Interviewer: The target is the glycine cleavage system H protein from Methylophaga lonarensis.

Target sequence: MAECEVHENPEQLKYTTQHLWLEQQAGDVWKLGITEFAQDQLGDLVYVTLPSLGEVYSEGAIVAVLESVKSATEITLPFTGTVTMINQELADRPELINQEPYEGGWLFSVSPKQQTDMQQFLSAADYDALLDA

Starting minibinder: SEMMRQIRALIADYRVKYAEIDQIPSKRLRKRLYRELKREFRRQKKAPEAEGRRAARIAAGLEPPDQ

Backbone model:
Amino acid sequence: MAECEVHENPEQLKYTTQHLWLEQQAGDVWKLGITEFAQDQLGDLVYVTLPSLGEVYSEGAIVAVLESVKSATEITLPFTGTVTMINQELADRPELINQEPYEGGWLFSVSPKQQTDMQQFLSAADYDALLDA
Amino acid sequence: SEMMRQIRALIADYRVKYAEIDQIPSKRLRKRLYRELKREFRRQKKAPEAEGRRAARIAAGLEPPDQ
């Protein structure tokens, strides 16, 4: 089998089955982005619509739209929470999502309504297993 | 919104041109044309985005609509 089947999925992050990563920050805030796998599937990003700063979104609500050279993908929030930061660099540099999906390519940060909701997400190992299925 | 309608139209055009570039055999020429396409898109979206920011300020009561 090819040696590159292991995607670079940082161990400190949590993951969703929708290919989001979540990173815990200070103050019970979580930073979100899309995984290396997801950005590869989408292709080159052209435009990003981000959520409104300070707005509350319910679980399942569309919070972002990623427009690639191939298609548009809607990002839904996997828990209820308040948007606390947005990555404004993506307005001029959407390619950061492709180049640095776990670093400069982050999308937004959220403060969850229920902190216990954050215990349900996948480890890197579980996410790797998902990608191999 | 009018901004998003205009932006979506620009993206649709971008995708058509991107697909045409994909058909070019020369990798070197494709790379140059992708860069030019991206630069043109960034230029084209500036006016719709500026109008959208003004409209948002007007809606929030931070700028009058006809000064």

Designer: The structures are all computed, so every effect on binding is a prediction rather than a measurement.

Interviewer: The first round makes the binder replacements R15Q and F41M. What happens?

Designer: The pair is predicted to be very harmful. In the starting design, our template, R15 on the first helix forms a salt bridge with target E67, hydrogen-bonds to the backbone of S68 and S71, and lies against V69 and S71. F41, on the second helix, rests on target V46 and Y47. The variant has no reliable docking position. Losing either the charge or the aromatic ring could be responsible.

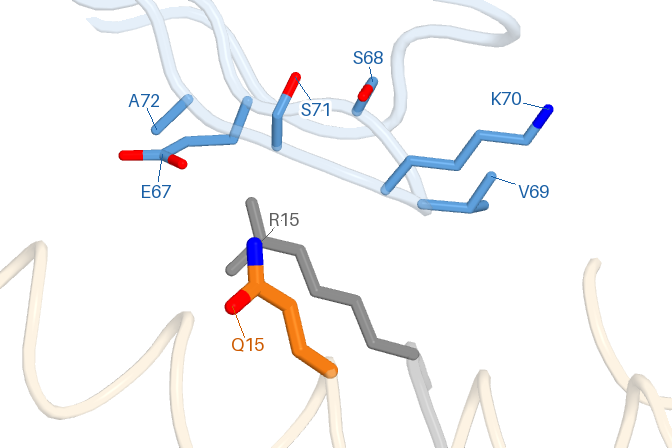
R15Q beside target E67 through A72, with the old side chain gray, the new one orange and target residues blue. Each close-up shows one of several predicted models, with close polar atoms joined by dashes; a bond that most other predictions lack is treated as absent in the text.

Interviewer: What about R42K alone?

Designer: That is predicted to be helpful, and it enters the template. Arginine on the second helix hydrogen-bonds to the backbone of target D92, and lysine does the same, keeping a positive charge near an acidic patch. The contacts don't explain the gain.

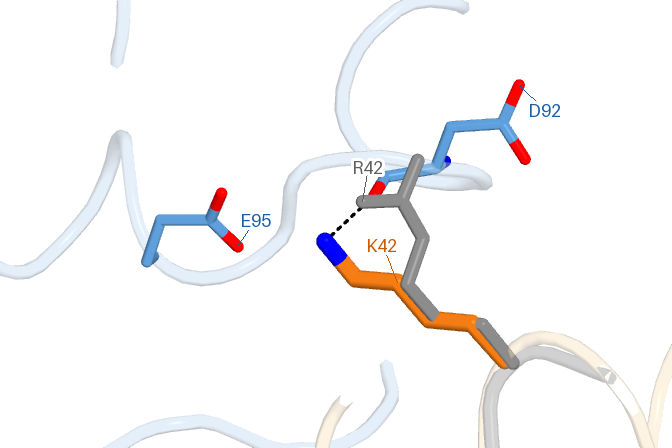
R42K with target D92 and E95.

Interviewer: How do I7D, Y14W and K45M fare together?

Designer: They are predicted to do great harm. Binder I7 and K45 both lean on target Y47, K45 also hydrogen-bonds to the backbone of A91, and binder Y14 touches V46. Afterwards the binder cannot be placed with confidence. Aspartate brings charge to a nonpolar contact, tryptophan adds bulk, and methionine lacks lysine's hydrogen-bonding tip, so each is a suspect.

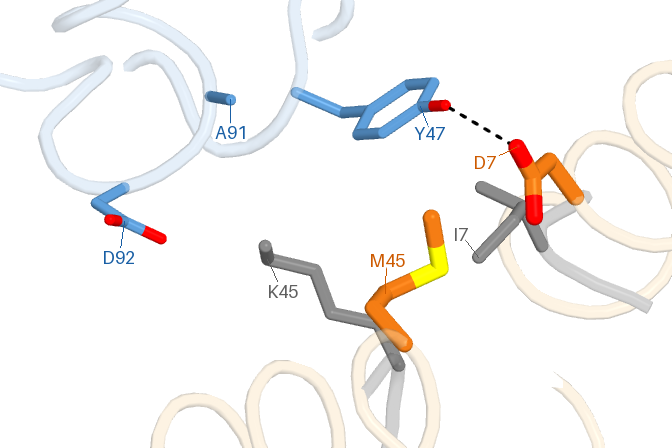
K45M and I7D near target Y47, A91 and D92.

Interviewer: And R15Q paired with K45S?

Designer: Strongly harmful, the prediction says, and no dependable complex emerges. Glutamine cannot reproduce R15's salt bridge to target E67, while serine is probably too short to reach target Y47 and A91 as K45 does. R15Q is shared with the first round, which is suggestive, but it has a partner both times.

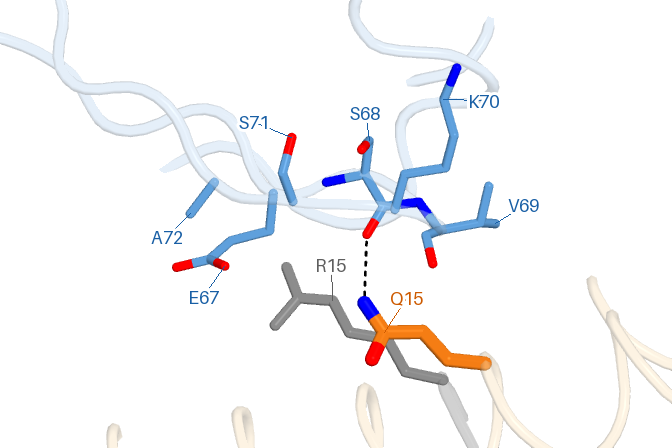
R15Q alongside target E67 through A72.

Interviewer: What comes of M4K with R15V?

Designer: This combination is predicted to be very harmful. M4, early in the first helix, touches target Y47, whereas lysine there finds no lasting partner. V15 still meets target V69, but the salt bridge to E67 and the backbone bonds to S68 and S71 disappear. That suggests nonpolar contact is only part of arginine's job, though M4K may share the blame.

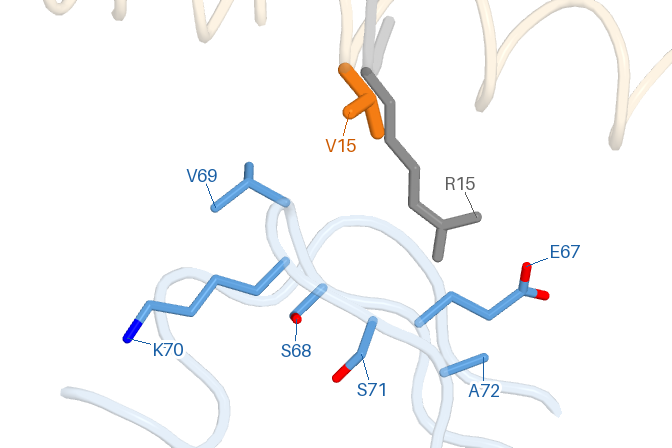
R15V and the target stretch from E67 to A72.

Interviewer: The next round combines I11L, F41S and K42L.

Designer: Severe harm is predicted. In the template, I11 on the first helix sits against target Y47 and E67, F41 covers V46 and Y47, and K42 bonds to the D92 backbone. The variant's placement is uncertain. Serine gives up a broad hydrophobic surface and L42 has no side-chain hydrogen-bond donor, so we can't tell whether the milder I11L would be tolerated alone.

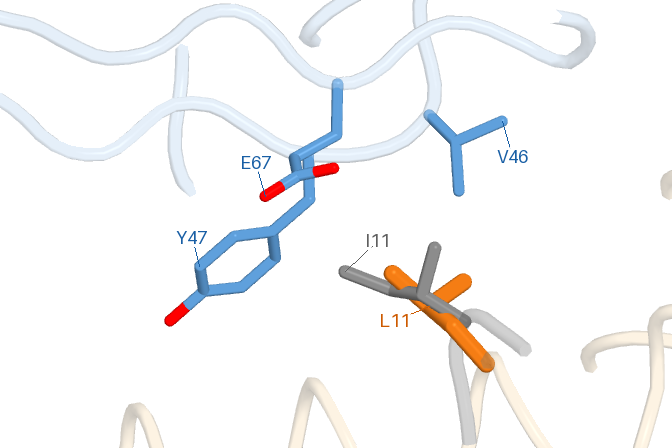
I11L near target V46, Y47 and E67, with the variant overlaid on the earlier design's pose.

Interviewer: What does Y18F do by itself?

Designer: It is predicted to be harmful, though less so than those combinations. Either ring on the first helix lies against target V69, so this template's contacts don't account for the drop. However, Y18 hydrogen-bonds to target D44 in the starting design, which hints that the hydroxyl missing from phenylalanine is useful.

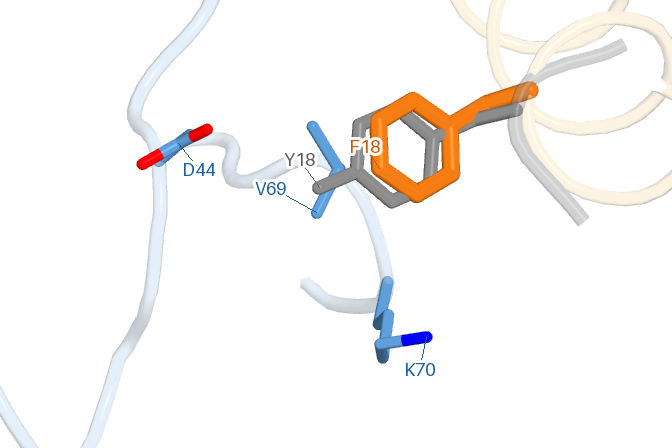
Y18F with target D44, V69 and K70.

Interviewer: And R15K together with Y18A?

Designer: The prediction is that they are very harmful, leaving no trustworthy binding arrangement. Lysine keeps the charge, but it lacks arginine's flat, branched tip, which can engage target E67 and the S68 and S71 backbone at once. Alanine removes the ring that meets target V69. Since Y18F already costs something, lysine can't be singled out.

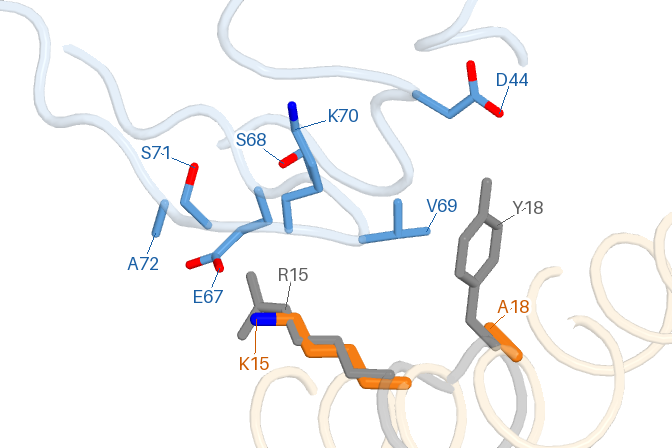
R15K and Y18A with target D44 and E67 through A72.

Interviewer: How about R8H and Y34K?

Designer: These are predicted to be helpful, and the template takes both. R8, on the first helix, has no stable contact with the target, but histidine there hydrogen-bonds to target E67. Position 34, on the second helix, makes no persistent contact before or after, and binder M4 loses touch with target Y47. The new bond is a plausible source of the gain, but no variant separates the replacements.

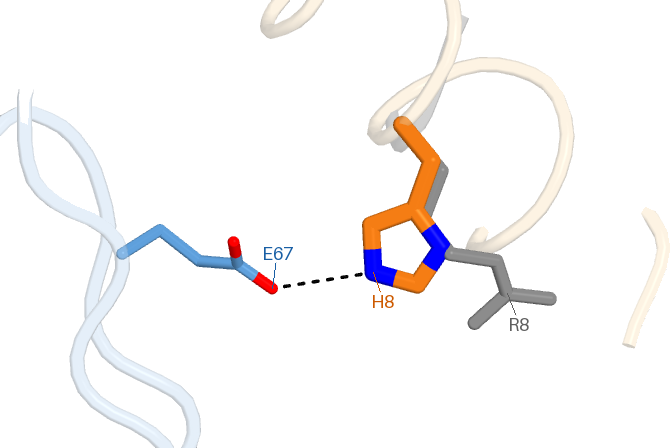
R8H and target E67.

Interviewer: What is the verdict on D22S, R35A and K38Q?

Designer: Helpful, according to the prediction, so all three are carried forward. On the second helix, K38's salt bridge with target E95 becomes a hydrogen bond from glutamine, suggesting that a neutral polar group is enough there. Binder positions 22 and 35 hold no steady contact in either form, while M4 returns to target Y47. These contacts don't reveal which replacement brings the benefit.

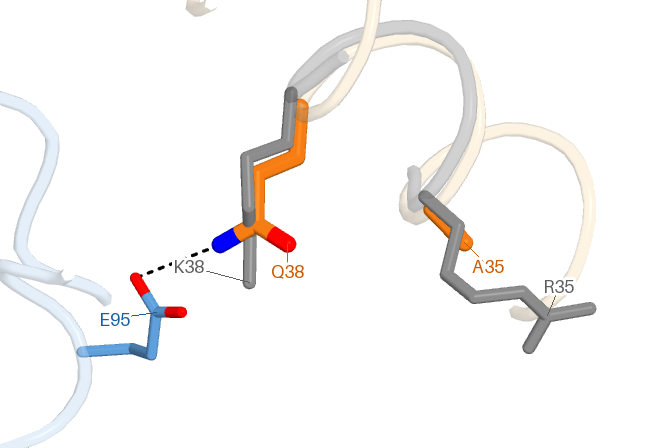
K38Q and R35A, shown with target E95.

Interviewer: What about I11R on its own?

Designer: It is predicted to be very harmful. I11 nestles against target Y47 and E67, and with arginine the binder has no convincing position. A positive charge near E67 might look attractive, but this spot seems to need a compact, nonpolar side chain more than another charged partner.

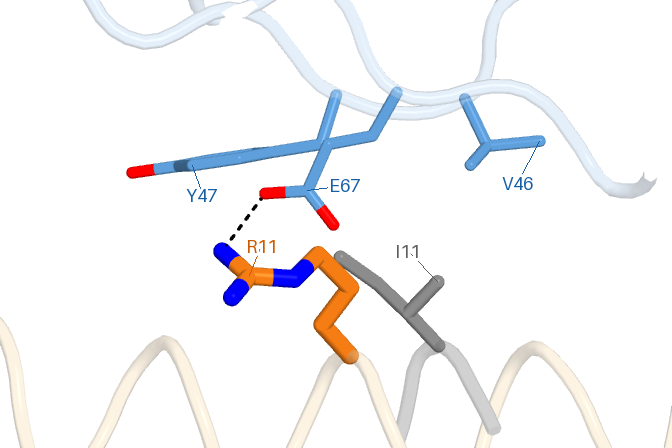
I11R among target V46, Y47 and E67.

Interviewer: Then comes I7V with Y14Q.

Designer: Together they are predicted to be highly harmful. V7 still touches target Y47, although with a smaller side chain. Y14 spans target V46 and V69 in this template, while glutamine reaches only V46. Binder K45 also loses the salt bridge it currently makes with target D92. Thinner coverage of the hydrophobic patch is a likely cause, with each replacement's share unknown.

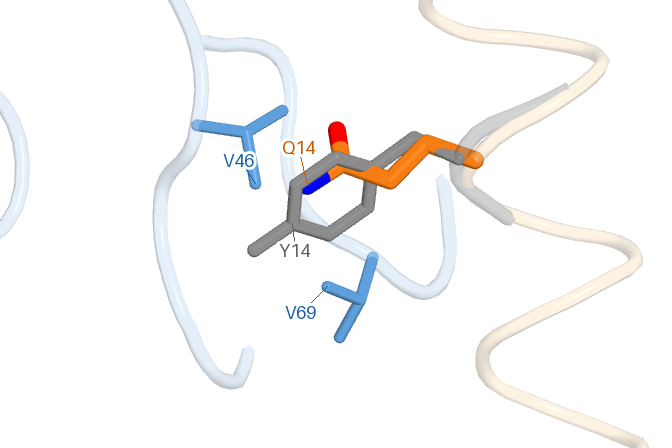
Y14Q beside target V46 and V69.

Interviewer: And I7Q alone?

Designer: A very harmful effect is predicted. Isoleucine offers a nonpolar surface to target Y47, and with glutamine no reliable complex forms in the model. A polar amide presumably fits poorly against that ring, which also agrees with the round containing I7D.

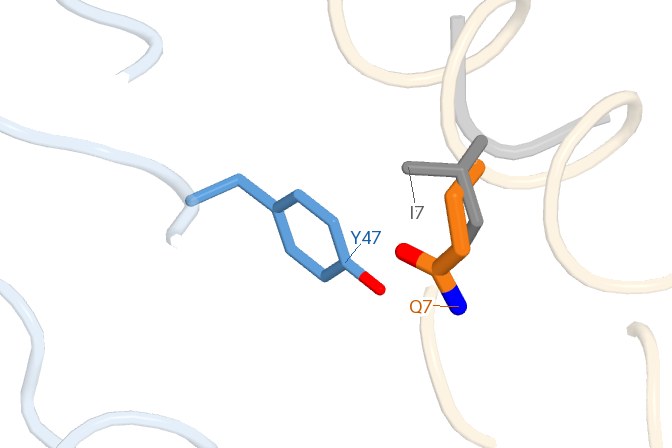
I7Q next to target Y47.

Interviewer: What follows from I7A and F41Q?

Designer: Those are predicted to be very harmful too. I7 and F41 approach target Y47 from different helices, and F41 also covers V46. The variant has no well-defined place on the target. Shrinking one side chain and making the other polar probably strips too much hydrophobic contact from the same patch, though their separate costs are unclear.

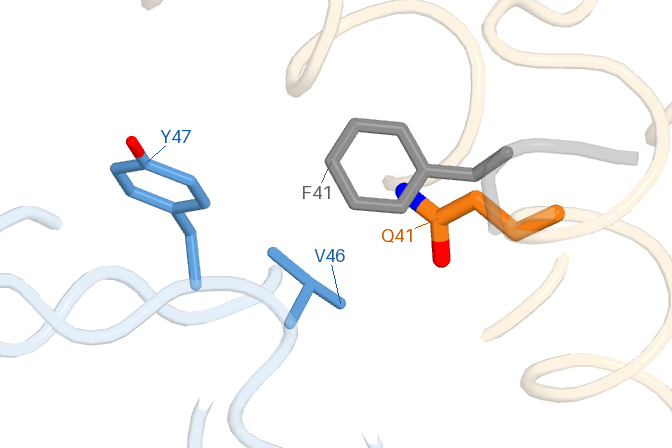
F41Q with target V46 and Y47.

Interviewer: How does the set F41Y, K42R and K46Q turn out?

Designer: It is predicted to do substantial harm. Y41 still touches target V46 and gains a hydrogen bond to its backbone, but leaves Y47. K42 by now has both its D92 backbone bond and a salt bridge to target E95, and arginine keeps only the salt bridge. Binder position 46 has no regular contact either way. Elsewhere, Q38 lets go of target E95, and K45 loses its salt bridge to D92. The new bond apparently fails to offset these losses along the second helix.

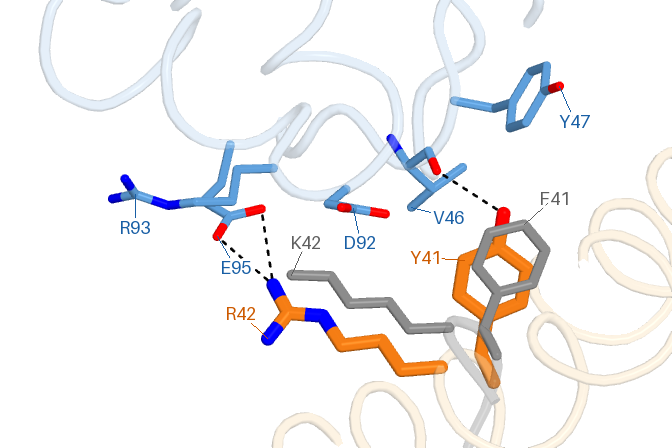
K42R and F41Y with target V46, Y47, D92, R93 and E95.

Interviewer: What does I11D do?

Designer: By prediction it is very harmful, and the binder's placement becomes unreliable. Aspartate removes isoleucine's nonpolar contact with target Y47 and E67 and brings a negative charge toward E67. Repulsion may contribute, but arginine also fares badly here, so lost hydrophobic fit is the explanation that covers both.

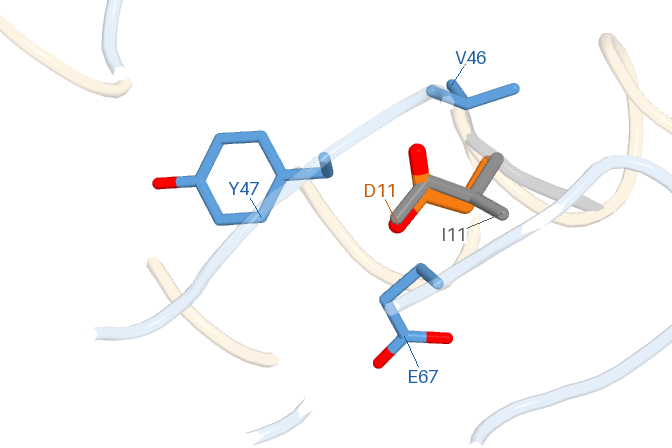
I11D near target V46, Y47 and E67, with the variant superimposed on the earlier design's pose.

Interviewer: Which design comes out best overall?

Designer: The template carrying R8H, D22S, Y34K, R35A, K38Q and R42K. It is predicted to bind far better than the starting design, and its interface is modelled with confidence.

Final sequence: SEMMRQIHALIADYRVKYAEISQIPSKRLRKRLKAELQREFKRQKKAPEAEGRRAARIAAGLEPPDQ

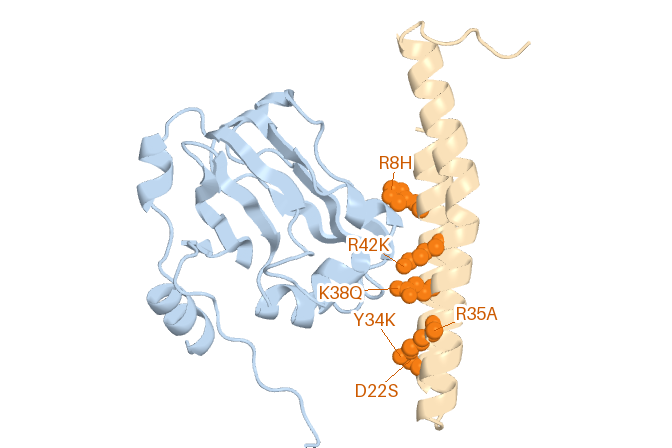
The whole final complex, with the target pale blue, the binder pale orange and side chains that differ from the start as orange spheres.

Interviewer: So what does this target want from a binder?

Designer: The predictions favor hydrophobic cover for target V46, Y47 and V69. That means isoleucine at binder positions 7 and 11 and aromatic rings at 14 and 41, with M4 joining in at Y47. At 18 they favor tyrosine, whose ring meets V69 and whose hydroxyl can bond to D44.

Around that patch, they favor hydrogen-bond donors facing the target's acidic side chains and exposed backbone. Binder R15 engages E67, S68 and S71, and H8 also reaches E67. On the second helix, Q38 meets E95, K42 meets D92 and E95, and K45 meets A91 and D92 while leaning on Y47.

The clearest things to avoid are charge at binder position 11, a polar side chain at 7, and removing the hydroxyl at 18. Replacing Y14, R15, F41 or K45 also looks risky, although that evidence comes only from combined replacements.